# Fitting a minibinder to the aromatic face of a UspA domain

How can a small helical protein cover a patch of aromatic side chains without stranding the polar and charged groups among them? That was the problem posed by this site on a UspA domain-containing protein from Desulfocurvibacter africanus. All structures and changes in binding described here came from computation, not experiment.

The target sequence: MDVKTILWPTDLSENSLKALDHVRDLASKHGAQVILLYVGIDLKNYFPAYGNYPNPELYERFEEWEQQQARTRLDELCTSRLGGCPKLVTRIASGDAVEEILKVIKECKVDLVVMTSHGHGHGNRQQEILHPGHTAERVSRLSPVPVQLINPYET

The starting binder, 91 residues long: SREEVRERLISGKDFYEDFSSLFPDSEDVLEFAVGIYDRVLEDAGDEDEVDDAIDEVRDEMERYPDDNPEPRLLLELMIAILEFIRGLLKQ

Backbone model:
């Protein structure tokens, strides 16, 4: 497999970050570029778009603020823990995580996706839609390129 | 549609719990928000409890100046959510 571009989607959670060393090792082995992608909180998952909330500018301010916080966190990762990666690009998107990931795969001609899986030992309630494991399953099913899943609970 | 109100309250609580993992410097504000949701959920989203909750969130927001955007944004969003839920109760 000729791997030139690796996509690593992350929500910056502790479990998601457990794939970091693996991504770094793969990038070094293949001399590949890494695209670090953060997809912001999709407010529609919590608040379906039925209402005229009284202040739509409030939602825009929240999304802008979230993206700025995510940028800070991504820059810290790039300088402190991914300093060995020769080709690292960061990207921030918002909206449906699966759709944004699939969009980046096509736009950036991604060869391989690496992401963590979740689900073992987790509760079965309303968090399923928002967990990276649910996103990982859908991306694995829909991706036009290979997806490598890292189990964050195994050492 | 008390069941719909309950579902909206649970979604609101989940948002603030999920958000706390991303923004640890806002722990006090996020803990306040979750606590309010827990109390309103205990009474199954009673209209008087939702009204009281809105007033409490507004009072809490006054502790933060306009030029400190993080806690104010979180509490303004919570007010908007609770006002939407209150609207469902009045139908």

In the starting model, the binder's helix 1 lay against the target's I41, Y46 and F47. The following loop and helix 4 flanked the target's W65, with helix 4 continuing toward Y53. Every substitution was made in the binder, on the best design so far.

## Helix 1, the loop and helix 4

The first design combined D18→Y, L73→E and F84→M, and the modelled interface deteriorated sharply. In helix 1, D18 had hydrogen-bonded to the target's Y46. In helix 4, L73 had rested against target R61 and W65, and F84 against Y53. No reliable pose emerged. Putting a charge against tryptophan may have been costly, but any of the three could have been responsible.

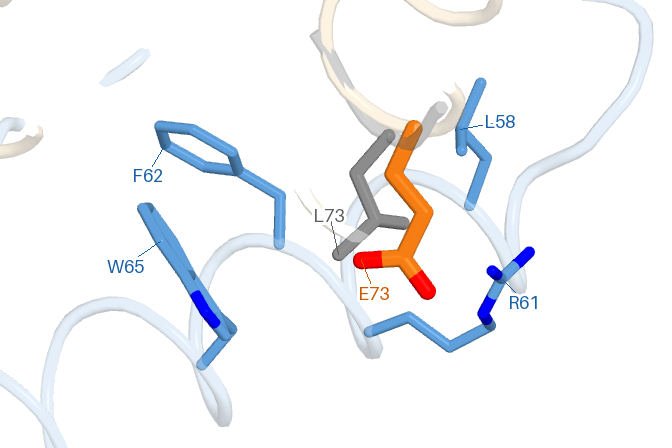
L73→E beside target L58, R61, F62 and W65, with the variant laid onto the earlier pose, the old side chain gray, the new one orange and the target's residues blue. Each close-up shows one of several predicted models, with close polar atoms joined by dashes; a bond that most other predictions lack is treated as absent in the text.

Next came I10→L, F19→L and L77→N, which were predicted to impair binding severely. F19, in helix 1, had nestled among the target's I41, F62 and W65, while I10 only grazed target Q126, and L77, in helix 4, brushed L58. The variant could not be placed with confidence, leaving the cause unclear.

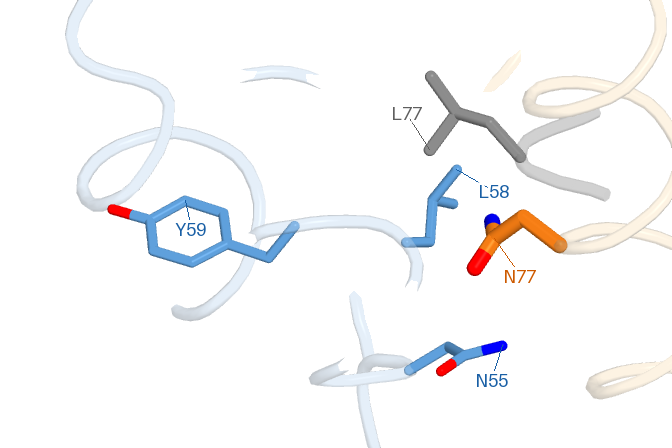
L77→N near target N55, L58 and Y59.

With D14→H and A80→F, the modelled interface was essentially unchanged. Position 14 in helix 1 traded contact with the target's Y46 for a hydrogen bond and packing with H131. In helix 4, the larger F80 settled onto target P54, which alanine had scarcely reached. The new contacts brought no net gain, and the starting design stayed.

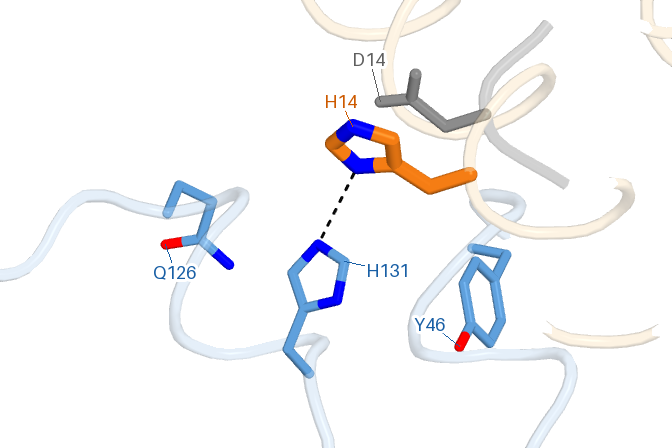
D14→H with target Y46, Q126 and H131.

Pairing F23→H with E76→W was predicted to impair binding. The loop's F23 had lain against the target's W65, E66 and Q69, and E76 in helix 4 had formed a salt bridge with R61. Histidine is more polar than phenylalanine, and tryptophan cannot supply a negative charge. Either might have mattered, though the pose was too uncertain to tell.

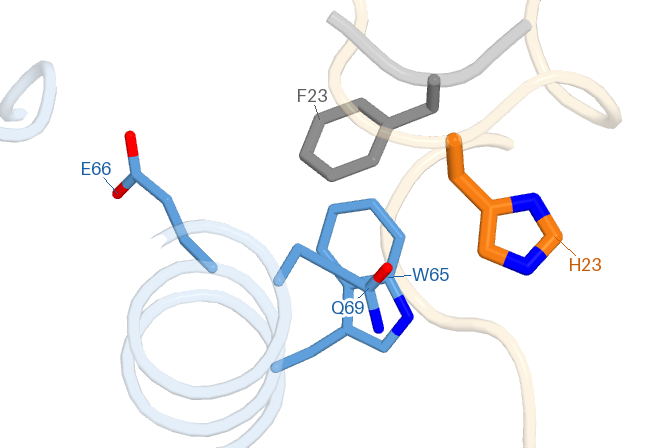
F23→H beside target W65, E66 and Q69.

Under R8→M and F23→N, the modelled interface deteriorated badly. R8, in helix 1, had leaned on the target's P48, and again no dependable pose showed the new contacts. Both designs with a polar residue at 23 had now suffered, suggesting that the target's W65 preferred a nonpolar neighbor there, although neither isolated that substitution.

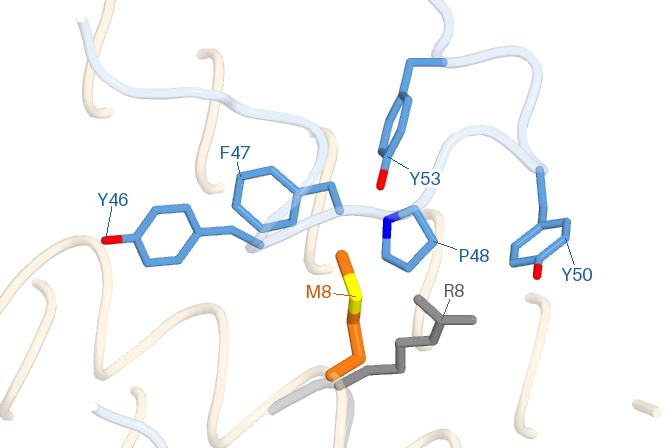
R8→M near target Y46, F47, P48, Y50 and Y53, with the variant laid onto the earlier pose.

## The surface around the target's I41 and F47

R8→A with F15→Y left predicted binding about level. A8 gave up the target's P48 and only skimmed F47. In helix 1, Y15 kept F15's contacts with target I41, L43 and Y46 but lost F47 and F62, while the binder's S11 and L74, respectively, picked those up. An added hydroxyl seemed tolerable at 15, and arginine dispensable at 8. Neither substitution was kept.

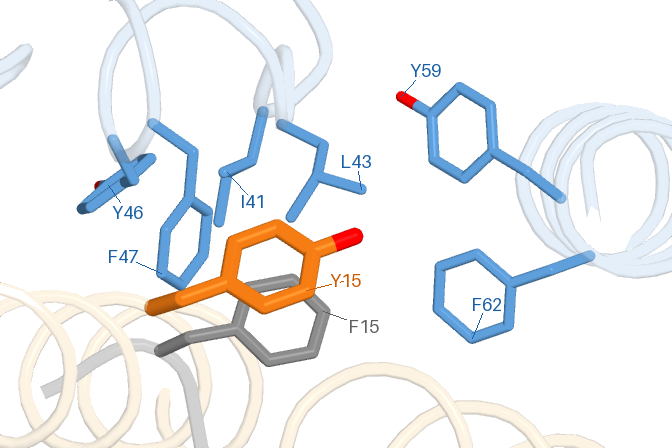
F15→Y among target I41, L43, Y46, F47, Y59 and F62.

F19→M and I81→Y also made little difference to the modelled interface. Flexible, nonpolar methionine preserved the contacts with the target's I41, F62 and W65, so position 19 apparently did not need a ring. In helix 4, Y81 retained target F47 and reached Y53, without net benefit.

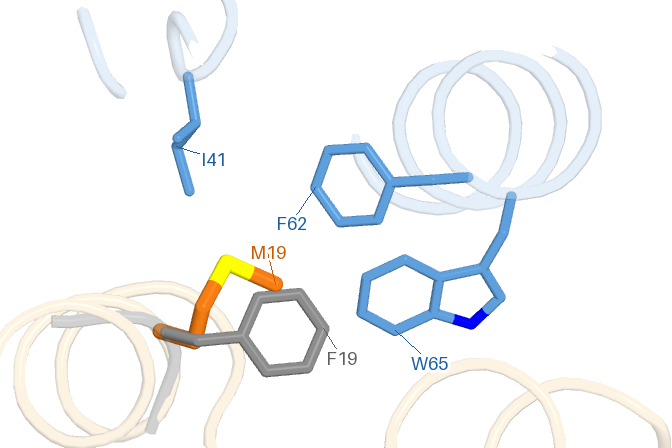
F19→M against target I41, F62 and W65.

F19→L and L77→N then returned without the change at 10, and predicted binding again fell steeply. This pair was therefore enough to do the damage. With no trustworthy pose, the blame could not be divided: branched leucine might have fitted poorly by the target's I41, or asparagine might have been too polar beside L58.

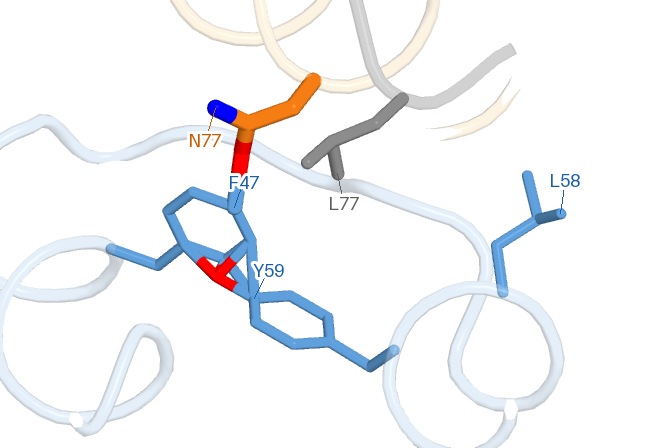
L77→N near target F47, L58 and Y59.

S11→K together with I81→N was predicted to improve binding, giving a new best design so far. In helix 1, K11 lay on the target's Y46 as serine had, perhaps offering the ring more surface with its long chain. N81 still touched target F47. The binder's F19 left target F62 for Y46 and H120, while F23 exchanged Q69 for F62. These shifts did not reveal which substitution helped.

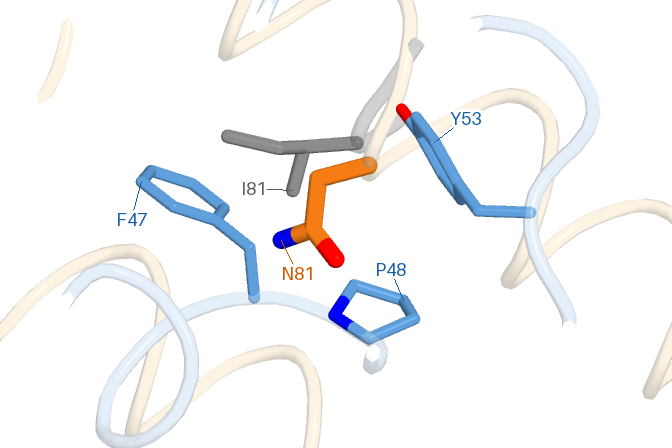
I81→N beside target F47, P48 and Y53.

## Helix 1 and the target's Y46

When F15→N and E70→S were added, the modelled interface deteriorated greatly. Of the hydrophobic cluster that F15 had contacted, the target's I41, L43, Y46, F47 and F62, asparagine retained only Y46. In helix 4, S70 largely lost E70's contact with target W65. The pose shifted, and the binder's D18 lost its hydrogen bond to Y46. A small amide at 15 was the likelier cause, though it was not tested alone.

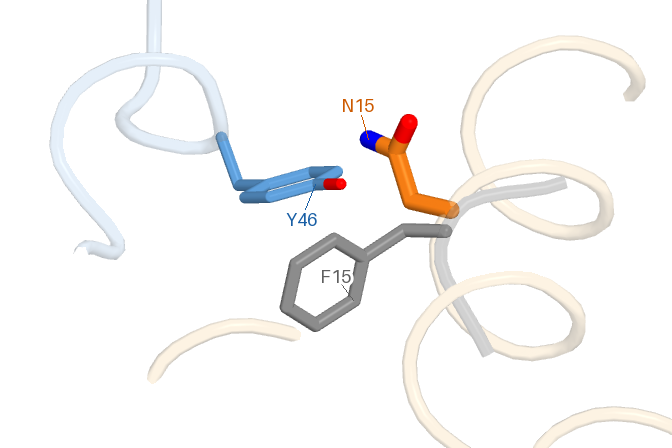
F15→N beside target Y46, with the old binder laid onto the new pose.

K11→S, D18→E and F19→N left predicted binding much as it was. S11 hydrogen-bonded to the backbone of the target's Y46. E18 kept aspartate's bond to Y46 and added a salt bridge with target R125, but also approached the like-charged E128. N19 stayed on target I41, lost H120 and hydrogen-bonded to Y46. Gains and losses may have cancelled, and the set was not adopted.

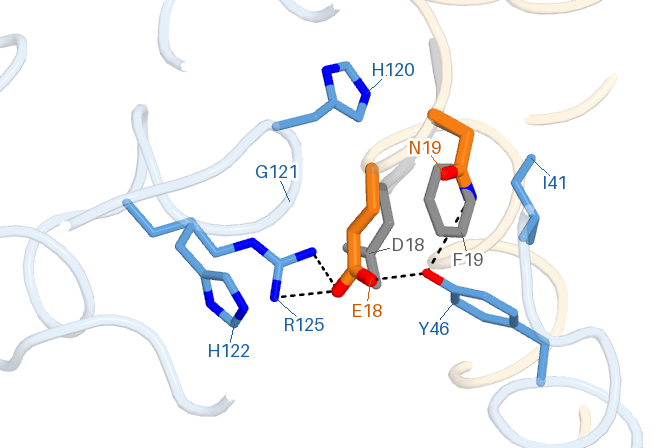
D18→E and F19→N with target I41, Y46, H120, G121, H122 and R125.

The modelled interface improved with D14→A, F19→N and L22→F, and all three were carried forward. A14 still lay on the target's Y46, and N19 again hydrogen-bonded to it. In helix 1, L22 had touched target I41 and H120, whereas F22 spread across L12, Y38, W65, E66, Q69 and R73, with a backbone hydrogen bond to R73. That broad ring contact was a plausible source of the gain, although no design isolated it.

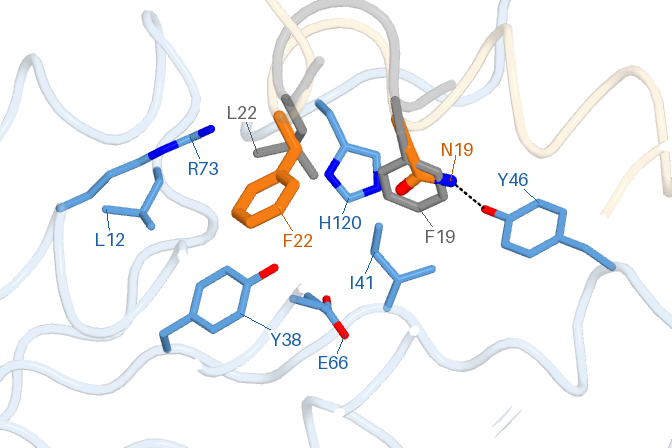
L22→F and F19→N with target L12, Y38, I41, Y46, E66, R73 and H120.

## The edges of the interface

S21→E and P24→S were predicted to improve binding, and this became the best design so far. In helix 1, E21 kept serine's contact with the target's S13 and gained a hydrogen bond to the backbone of E14, despite that residue's negative charge. In the loop, P24 had just grazed target R73, and S24 had no lasting partner. The new bond or a more flexible loop could have helped.

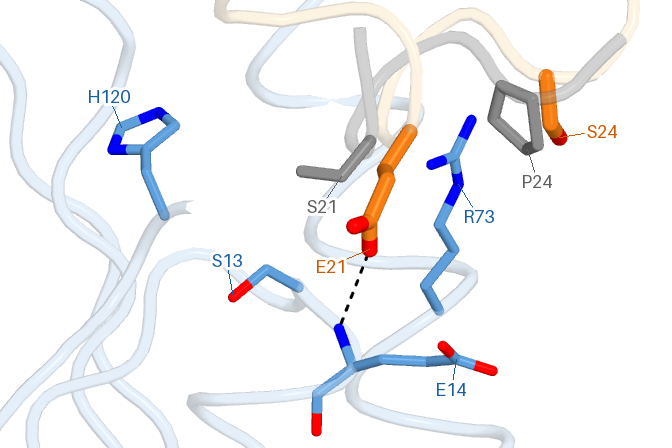
S21→E and P24→S near target S13, E14, R73 and H120.

Three helix 4 substitutions, P69→E, A80→N and F84→G, produced no clear change in predicted binding. E69 lay on the target's W65 as proline had. N80 extended from target P54 to Y53 and L58, and hydrogen-bonded to the N55 backbone. Glycine surrendered most of F84's packing on target P48 and Y53, perhaps offsetting those gains. None was retained.

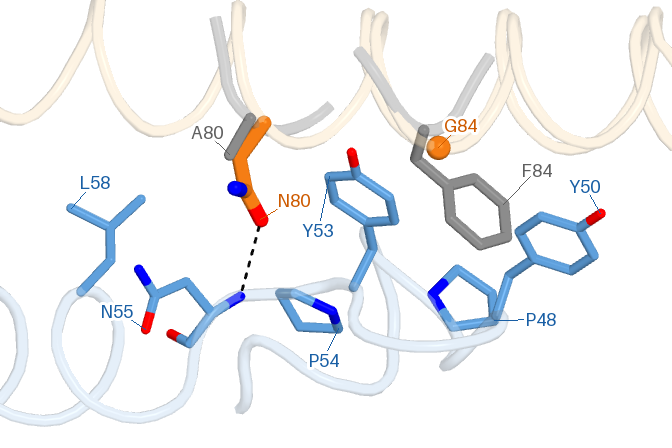
A80→N and F84→G with target P48, Y50, Y53, P54, N55 and L58.

With F15→M and E21→K, the modelled interface deteriorated markedly. Methionine touched the same hydrophobic target residues as phenylalanine, so the contacts at 15 did not explain the drop. K21 lost the bond to the target's E14 backbone and only brushed S13, N15, R73, H120 and G121. Lysine cannot accept a hydrogen bond as glutamate can, which may have contributed, but a looser methionine fit remained possible.

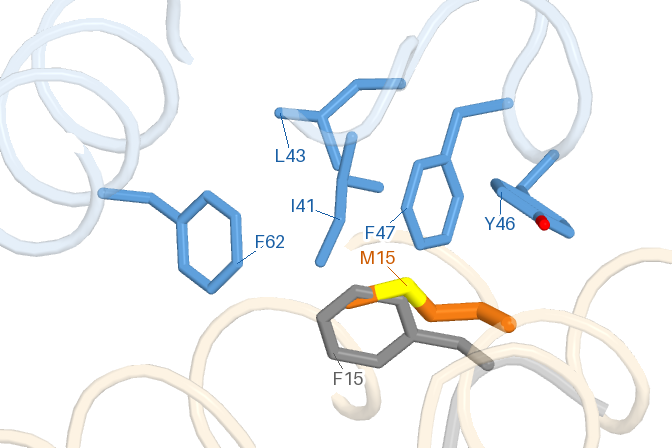
F15→M among target I41, L43, Y46, F47 and F62.

## What the target wanted

The best design overall carried S11→K, A at 14, N at 19, E at 21, F at 22, S at 24 and N at 81. It was predicted to bind far better than the start, with a confidently modelled interface.

Its sequence: SREEVRERLIKGKAFYEDNSEFFSDSEDVLEFAVGIYDRVLEDAGDEDEVDDAIDEVRDEMERYPDDNPEPRLLLELMIANLEFIRGLLKQ

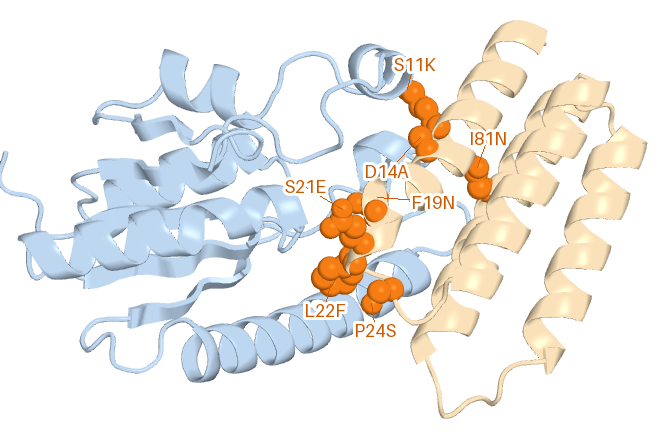
The final complex, with the target pale blue, the binder pale orange and the side chains that differ from the start as orange spheres.

The predictions favored aromatic side chains at binder position 15, against the target's I41, L43, Y46, F47 and F62, at 22, toward Y38 and R73, and at 23, against F62 and W65. Leucines at 73 and 77 extended this nonpolar surface along helix 4.

Polar groups were favored where they had partners: an acid at 18 and asparagine at 19 for the target's Y46, glutamate at 21 for the E14 backbone, and glutamate at 76 for R61. K11 and N81 entered together and remained, while 8, 14, 80 and 84 tolerated quite different side chains.

The models argued against asparagine or methionine at 15, polar residues at 23, lysine at 21, a charge at 73, and leucine at 19 combined with asparagine at 77. Since substitutions always came in groups, each warning remained an inference, and extra contacts alone never guaranteed better predicted binding.